# Nanobody design against PhoP

The target is the alkaline phosphatase synthesis response regulator PhoP from *Williamwhitmania taraxaci*.

Target sequence: MVNLAEIIFKRLTVSKSILVIDDSITNLVLLEAVMEEEGYKTILATGVTEGLKIMRSQMPALVLLDLLMPKNSGIDFLEAIANDKQIKDIPVFVITAAVQEEYQHKVIELGAKEFFTKPIDLKKLITRVKTII

Starting nanobody, numbered sequentially like the target: QVQLQESGGGLVQAGGSLRLSCAASGTISIIQGMGWYRQAPGKERELVAGISRDGIIVYADSVKSRFTISRDNAKNTVYLQMNSLKPEDTAVYYCAAGVPSPGGDLYWGQGTQVTVSS

Here is the predicted structure of the unmutated complex.
Amino acid sequence: MVNLAEIIFKRLTVSKSILVIDDSITNLVLLEAVMEEEGYKTILATGVTEGLKIMRSQMPALVLLDLLMPKNSGIDFLEAIANDKQIKDIPVFVITAAVQEEYQHKVIELGAKEFFTKPIDLKKLITRVKTII
Amino acid sequence: QVQLQESGGGLVQAGGSLRLSCAASGTISIIQGMGWYRQAPGKERELVAGISRDGIIVYADSVKSRFTISRDNAKNTVYLQMNSLKPEDTAVYYCAAGVPSPGGDLYWGQGTQVTVSS
């Protein structure tokens, strides 16, 4: 017999959360829908400053960092994480439209756990999320 | 990382009341909710009541209206007020704390015995 109160309690208190950082609302909503379908709680941020605050206060199990911008803000974000002993071990998946091999090596060197190019293969992303967390 | 200390159990006559307390210590900032489970002899451990960080409260149907969970955030403590106690409420009551984890596991206290005599 299924105890509904316990299912609700556990979903509210032990479900893993995934922080999604993207300056595009459309991308945030897509990734939210995909991850919540798989049973994860999502937290959305439109920028790296907000994302770092959330990492420190809520300690998500995973960060999906969508680097759509041509700036190096994703590099600065990864450097900030690497220098913060509280959050440095939270895995980060980097998602971006296209990058040169040198840039891909740089983000991995800075601690990104995995790298995904757009268009995102959602099945591959889900598989890797489940493997890592 | 999270330690839970229960108090307030004991022996009580049917129809009586008890109040359980559970104080959390350690890395309390990661706790997403706290609650009470119980395990009667020969039965599986079951949720009695829970309260999430955001204040969402759940109760098992068997205790609804008789038990009330509450929280004092300044003391990192949750309480279970148990009224109109029945012999079937006899069990070891465990405090539980939820922290996001791979296995969905809870942190547990040591348990406190509640015995309701007829």

All structures and effects described here are computed predictions, unverified by experiment.

## Design 1

The nanobody receives arginine in place of Gly35, tryptophan in place of Ile56, serine in place of Pro100 and valine in place of Leu106. Ile56 rests on target Leu12, and Leu106 on Lys10 and Val14; the other two only graze the target.

The set appears to impair predicted binding, and the starting design remains the running best. No reliable pose emerges, so the cause is unclear.

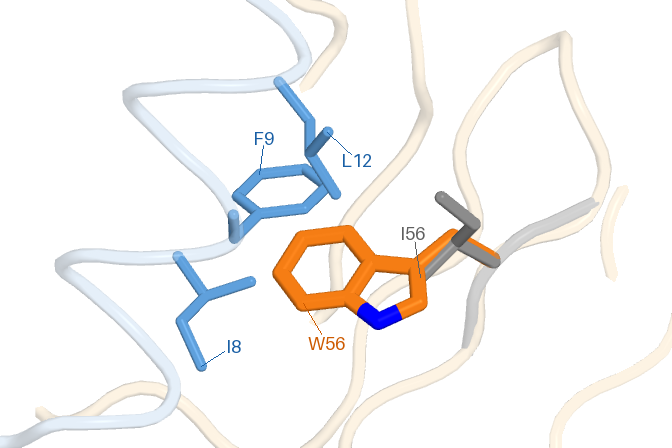
Tryptophan in place of Ile56, overlaid near target Ile8, Phe9 and Leu12, with the old side chain gray, the new one orange and the target blue. These views use one predicted model apiece and draw its polar contacts as dashes; some don't hold up in repeat predictions, and the text doesn't count them.

## Design 2

Asparagine goes in place of Gln32 in CDR1. CDR3 takes arginine in place of Gly98, threonine in place of Ser101 and aspartate in place of Gly104. Gln32 lies against target Thr13, while the others brush the stretch from Lys10 to Lys16.

Should these substitutions be made, recognition of the target is predicted to improve. This becomes the running best.

The pose shifts. Asn32 hydrogen-bonds to the backbone of target Gly39, Arg98 to Thr13, and the Thr101 backbone to Lys41. Asp104 bonds to Ser15 and forms a salt bridge with Lys41. Replacing glycines with polar side chains plausibly anchors CDR3, although no substitution can be credited alone.

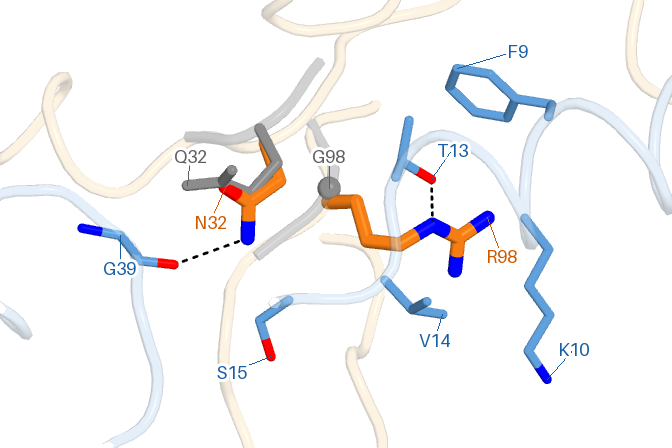
Asparagine in place of Gln32 and arginine in place of Gly98, near target Phe9, Thr13 and Gly39.

## Design 3

Arginine goes in place of Ile30, a CDR1 residue lying against target Glu37 and Gly39.

Set against the running best, the variant's predicted binding is about the same, and it is not kept. Arg30 forms a salt bridge with target Glu36, but an exposed ion pair may only repay the isoleucine's lost packing.

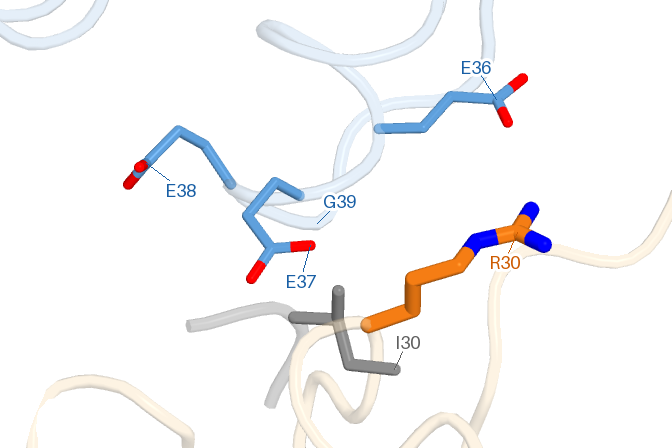
Arginine in place of Ile30, beside target Glu36 to Gly39.

## Design 4

Glutamate goes in place of Leu106, a CDR3 residue now only grazing target Phe9.

The substitution appears to have no real effect on modelled binding and is set aside. Glu106 pairs with target Lys10, but binder Arg98 now sits near that same positive charge, and framework Tyr37 loses its hydrogen bond to target Glu6. These changes may cancel out.

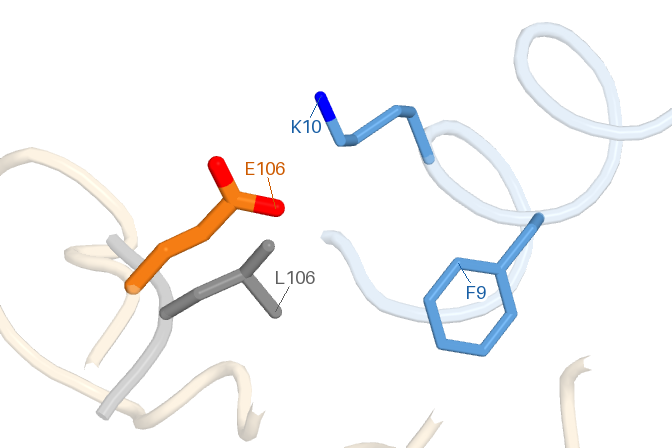
Glutamate in place of Leu106, near target Phe9 and Lys10.

## Design 5

Phenylalanine goes in place of Tyr59 in CDR2, which has only marginal contact with target Ala5.

Should this substitution be made, recognition is expected to continue essentially unaltered, so the running best stands. Phe59 is just as peripheral, suggesting that the hydroxyl contributes little.

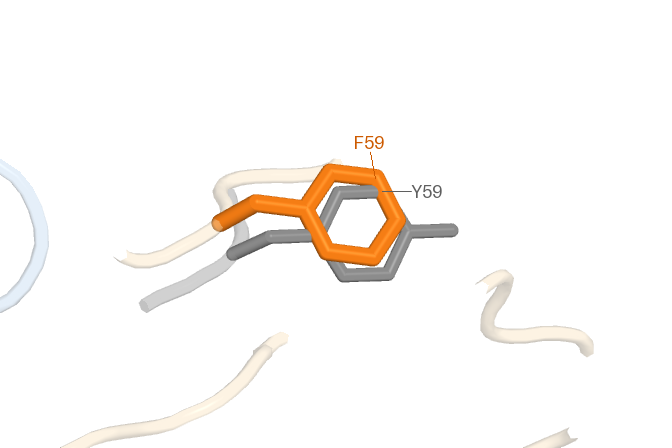
Phenylalanine in place of Tyr59, with no target residue close enough to draw.

## Design 6

Arginine in place of Ile30 is combined with glutamate in place of Leu106. The isoleucine contacts target Glu37 and Gly39, and the leucine skims Phe9.

Against the running best, computed binding is inferior, and the pair is dropped. Neither salt bridge from the single variants forms, and binder Tyr37 and Pro102 lose hydrogen bonds to target Glu6 and Lys41. The new charges seemingly disturb the fit without finding partners.

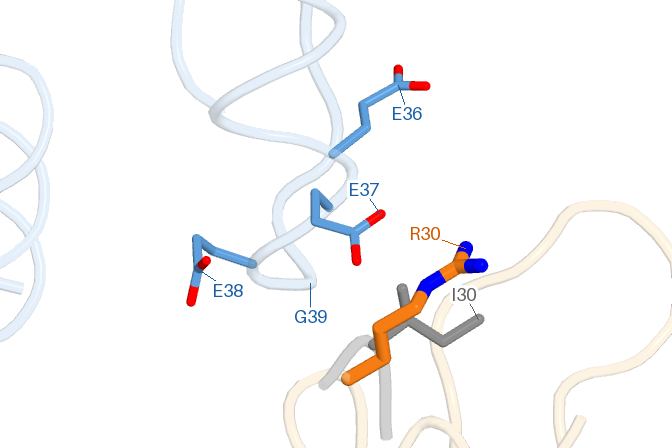
Arginine in place of Ile30, near target Glu36 to Gly39.

## Design 7

This design has tyrosine in place of Ser52, lysine in place of Arg53, serine in place of Thr101 and serine in place of Asp104. Ser52 grazes target Leu12 and Thr13, and Arg53 bonds to the Glu38 backbone near Lys130. Thr101 and Asp104 hold Lys41, with Asp104 also bonding to Ser15.

The set appears to impair predicted binding severely and is discarded. No dependable pose results; crowding at position 52 and loss of the aspartate's charge are both possible causes.

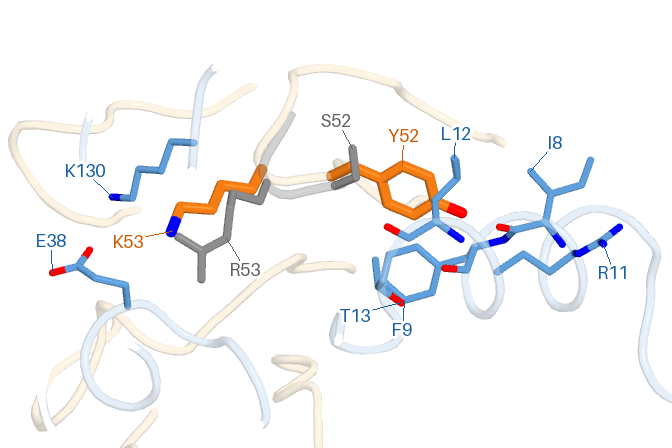
Tyrosine in place of Ser52 and lysine in place of Arg53, overlaid near target Leu12, Thr13, Glu38 and Lys130.

## Design 8

CDR2 takes methionine in place of Ser52, at the edge of target Leu12 and Thr13, and leucine in place of Arg53, which bonds to the Glu38 backbone.

Should both be made, recognition is predicted to deteriorate sharply, so neither is kept. The model cannot place this variant reliably. With CDR3 unchanged, the result suggests that position 52 has little room, that Arg53 matters, or both.

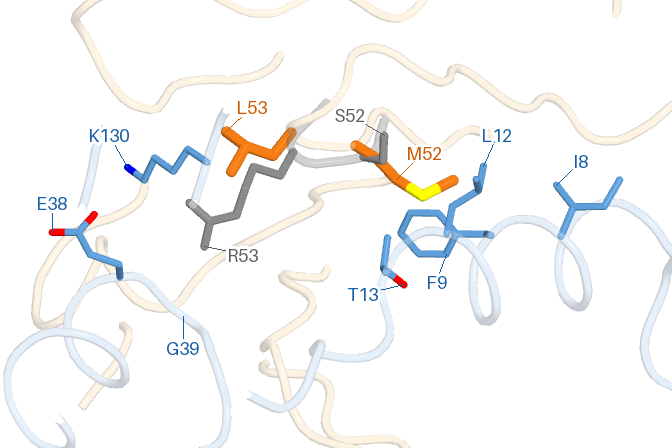
Methionine in place of Ser52 and leucine in place of Arg53, overlaid near target Leu12, Thr13 and Glu38.

## Design 9

Arginine goes in place of both Ile30 and Pro100. Each touches target Gly39, and Ile30 also meets Glu37.

Compared with the running best, the variant's predicted binding is superior, and it takes over.

Arg100 lies across target Ser15, Gly39, Tyr40 and Lys41, and makes a salt bridge and a hydrogen bond with Glu36. Arg30 hardly makes contact, while binder Asp54 gains a salt bridge to target Lys130. Since Arg30 alone is neutral, Arg100 probably drives the gain, its long cationic side chain suiting this acidic helix end.

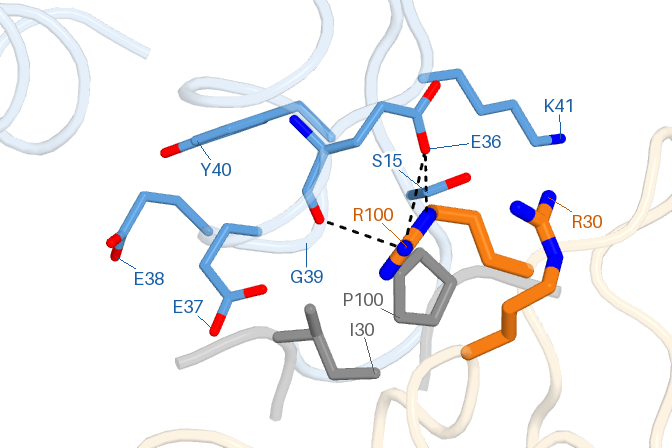
Arginine in place of Pro100 and Ile30, near target Ser15 and Glu36 to Lys41.

## Design 10

The substitutions are leucine in place of Arg30, isoleucine in place of Met34, threonine in place of Ser52 and serine in place of Thr101. The first three lightly touch target Glu36, Phe9 and the Leu12–Thr13 pair, respectively; Thr101 bonds to Lys41 through its backbone.

Together they appear to impair modelled binding and are not retained. Ser101 keeps the backbone bond and Thr52 presses against target Phe9, Leu12 and Thr13, but Leu30 has no lasting contact. Binder Tyr37 leaves target Glu6, and Asn32 trades Gly39 for the Thr13 backbone. Extra packing need not mean a better fit.

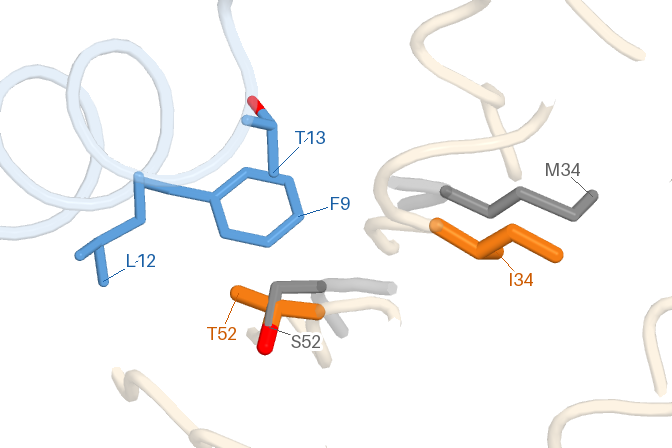
Threonine in place of Ser52 and isoleucine in place of Met34, near target Phe9, Leu12 and Thr13.

## Design 11

Here arginine goes in place of Asn32, asparagine in place of Gly33, serine in place of Gly50 and glycine in place of Arg53. Asn32 and Arg53 bond to the target backbone at Gly39 and Glu37, and both glycines skim Phe9.

Should these be made, recognition is expected to deteriorate greatly, leaving the running best unchanged. No credible pose is found. The glycines may leave room for target Phe9, but their role cannot be separated from the other changes.

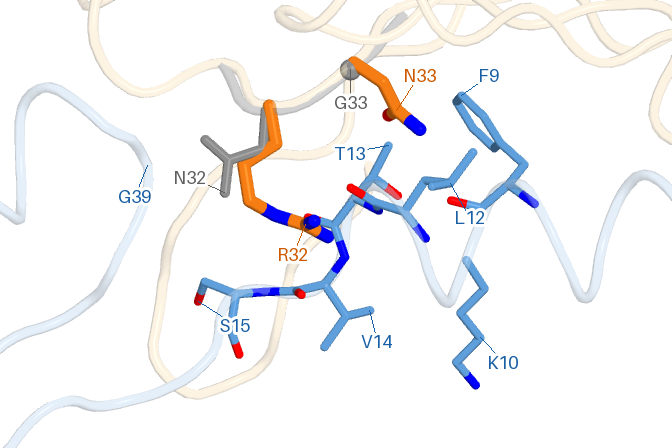
Arginine in place of Asn32 and asparagine in place of Gly33, overlaid near target Phe9, Thr13 and Gly39.

## Design 12

This design carries methionine in place of Ile56, phenylalanine in place of Tyr59, and tyrosine in place of both Arg98 and Asp104. Ile56 covers target Leu12, Tyr59 grazes Ala5, Arg98 bonds to Thr13, and Asp104 holds Ser15 and Lys41.

Set against the running best, its computed binding is far inferior, and it is dropped. The pose is unresolved. Phe59 is neutral alone in design 5, so the two rings replacing charged CDR3 anchors are likelier causes.

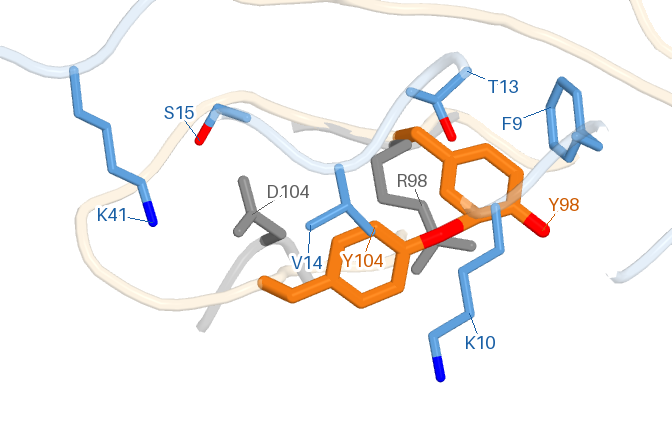
Tyrosine in place of Asp104 and Arg98, overlaid near target Thr13, Ser15 and Lys41.

## Design 13

Serine goes in place of Asp54, the CDR2 residue paired with target Lys130.

The substitution appears to impair predicted binding greatly and is not kept. Ser54 makes no persistent contact, and binder Tyr37 and Arg53 lose their hydrogen bonds to the target. The acid probably steadies CDR2 by offsetting the positive charges of Lys130 and the binder's own Arg53.

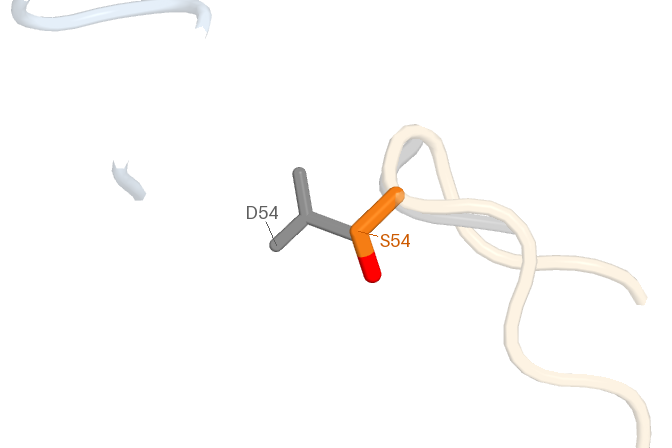
Serine in place of Asp54, with no target residue close enough to draw.

## Design 14

The nanobody takes histidine in place of Asn32, leucine in place of Arg98, glutamate in place of Thr101 and lysine in place of Asp104. The outgoing residues bond to target Gly39, Thr13 and Lys41, with Asp104 also holding Ser15.

Should all four be made, recognition is predicted to deteriorate steeply, and the running best stands. No trustworthy pose forms. Lys104 would face the like charge of target Lys41, one of several possible causes.

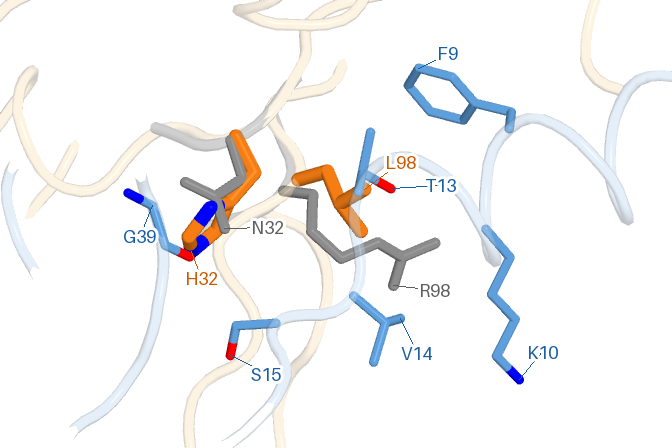
Leucine in place of Arg98 and histidine in place of Asn32, overlaid near target Thr13, Val14 and Gly39.

## Design 15

Glutamate goes in place of Leu106, which in the current running best has no consistent target contact.

In the comparison, the variant's predicted binding is superior, and it becomes the running best. Glu106 only brushes target Lys10, but Arg30 gains a salt bridge with Glu38 and a bond to the Glu37 backbone. Binder Asn32, Tyr37 and Arg53 lose hydrogen bonds, so the contacts do not clearly explain the gain. Designs 4 and 6 lack Arg100, suggesting that the benefit depends on context.

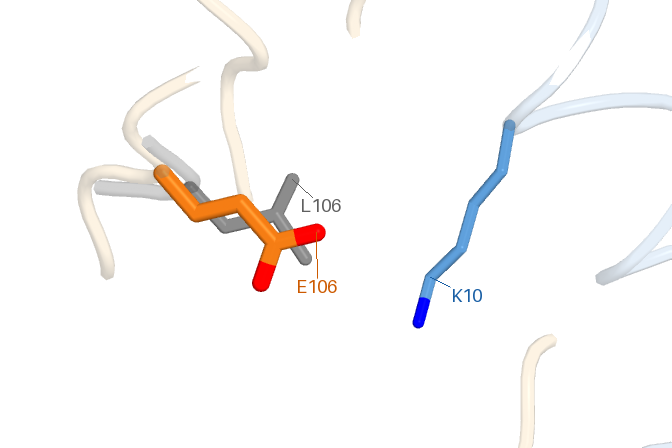
Glutamate in place of Leu106, near target Lys10.

## Design 16

Aspartate goes in place of Thr101, whose backbone now bonds to target Ser15 and Gly39.

The substitution appears to impair modelled binding severely and is discarded. Asp101 loses steady contact, binder Pro102 comes off target Glu36 and Gly39, and the Arg30 salt bridge breaks. A negative charge near the target's glutamates may displace the loop.

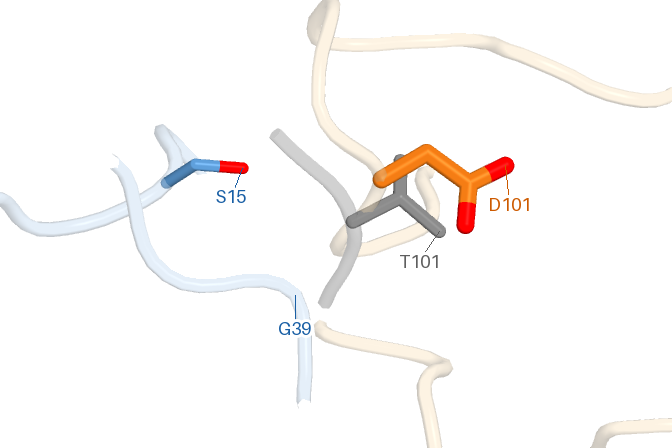
Aspartate in place of Thr101, near target Ser15 and Gly39.

## What the target wants

Design 15 is the overall best, with a confidently modelled interface and far better predicted binding than the start. It carries Arg30, Asn32, Arg98, Arg100, Thr101, Asp104 and Glu106.

Final sequence: QVQLQESGGGLVQAGGSLRLSCAASGTISRINGMGWYRQAPGKERELVAGISRDGIIVYADSVKSRFTISRDNAKNTVYLQMNSLKPEDTAVYYCAARVRTPGDDEYWGQGTQVTVSS

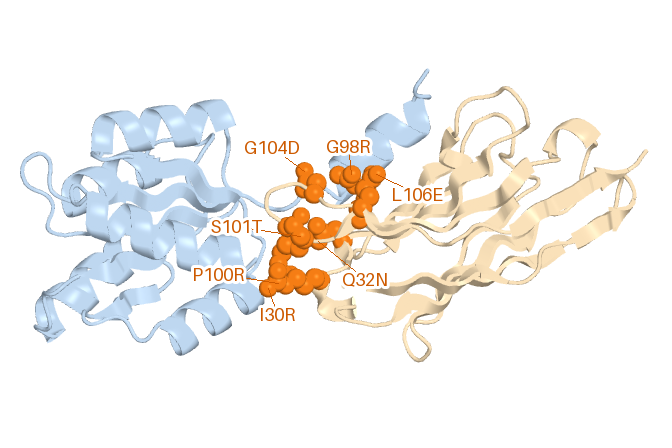
The final complex, with the target pale blue, the binder pale orange and the changed side chains as orange spheres.

The predictions favor hydrophobic cover for the target's N-terminal helix: binder Leu47, Ile56 and Val58 together meet Ala5, Ile8, Phe9 and Leu12, with Tyr37 against Glu6. Beyond it, they favor polar anchors. Binder Asn32 and Arg98 hold target Thr13, Asp104 holds Ser15 and Lys41, and the backbone of neutral Thr101 links Ser15 and Gly39.

Arginines at binder positions 30 and 100 suit the target's acidic Glu36–Glu38 patch. Glu106 helps only in the design carrying both, and Asp54 is worth keeping, although its salt bridge is not evident in the final model.

The clearest things to avoid are an acid at binder position 101 and loss of the acid at 54. Bulk at 52 and replacement of Arg53, Arg98 or Asp104 are also disfavored, though that evidence comes only from combined substitutions.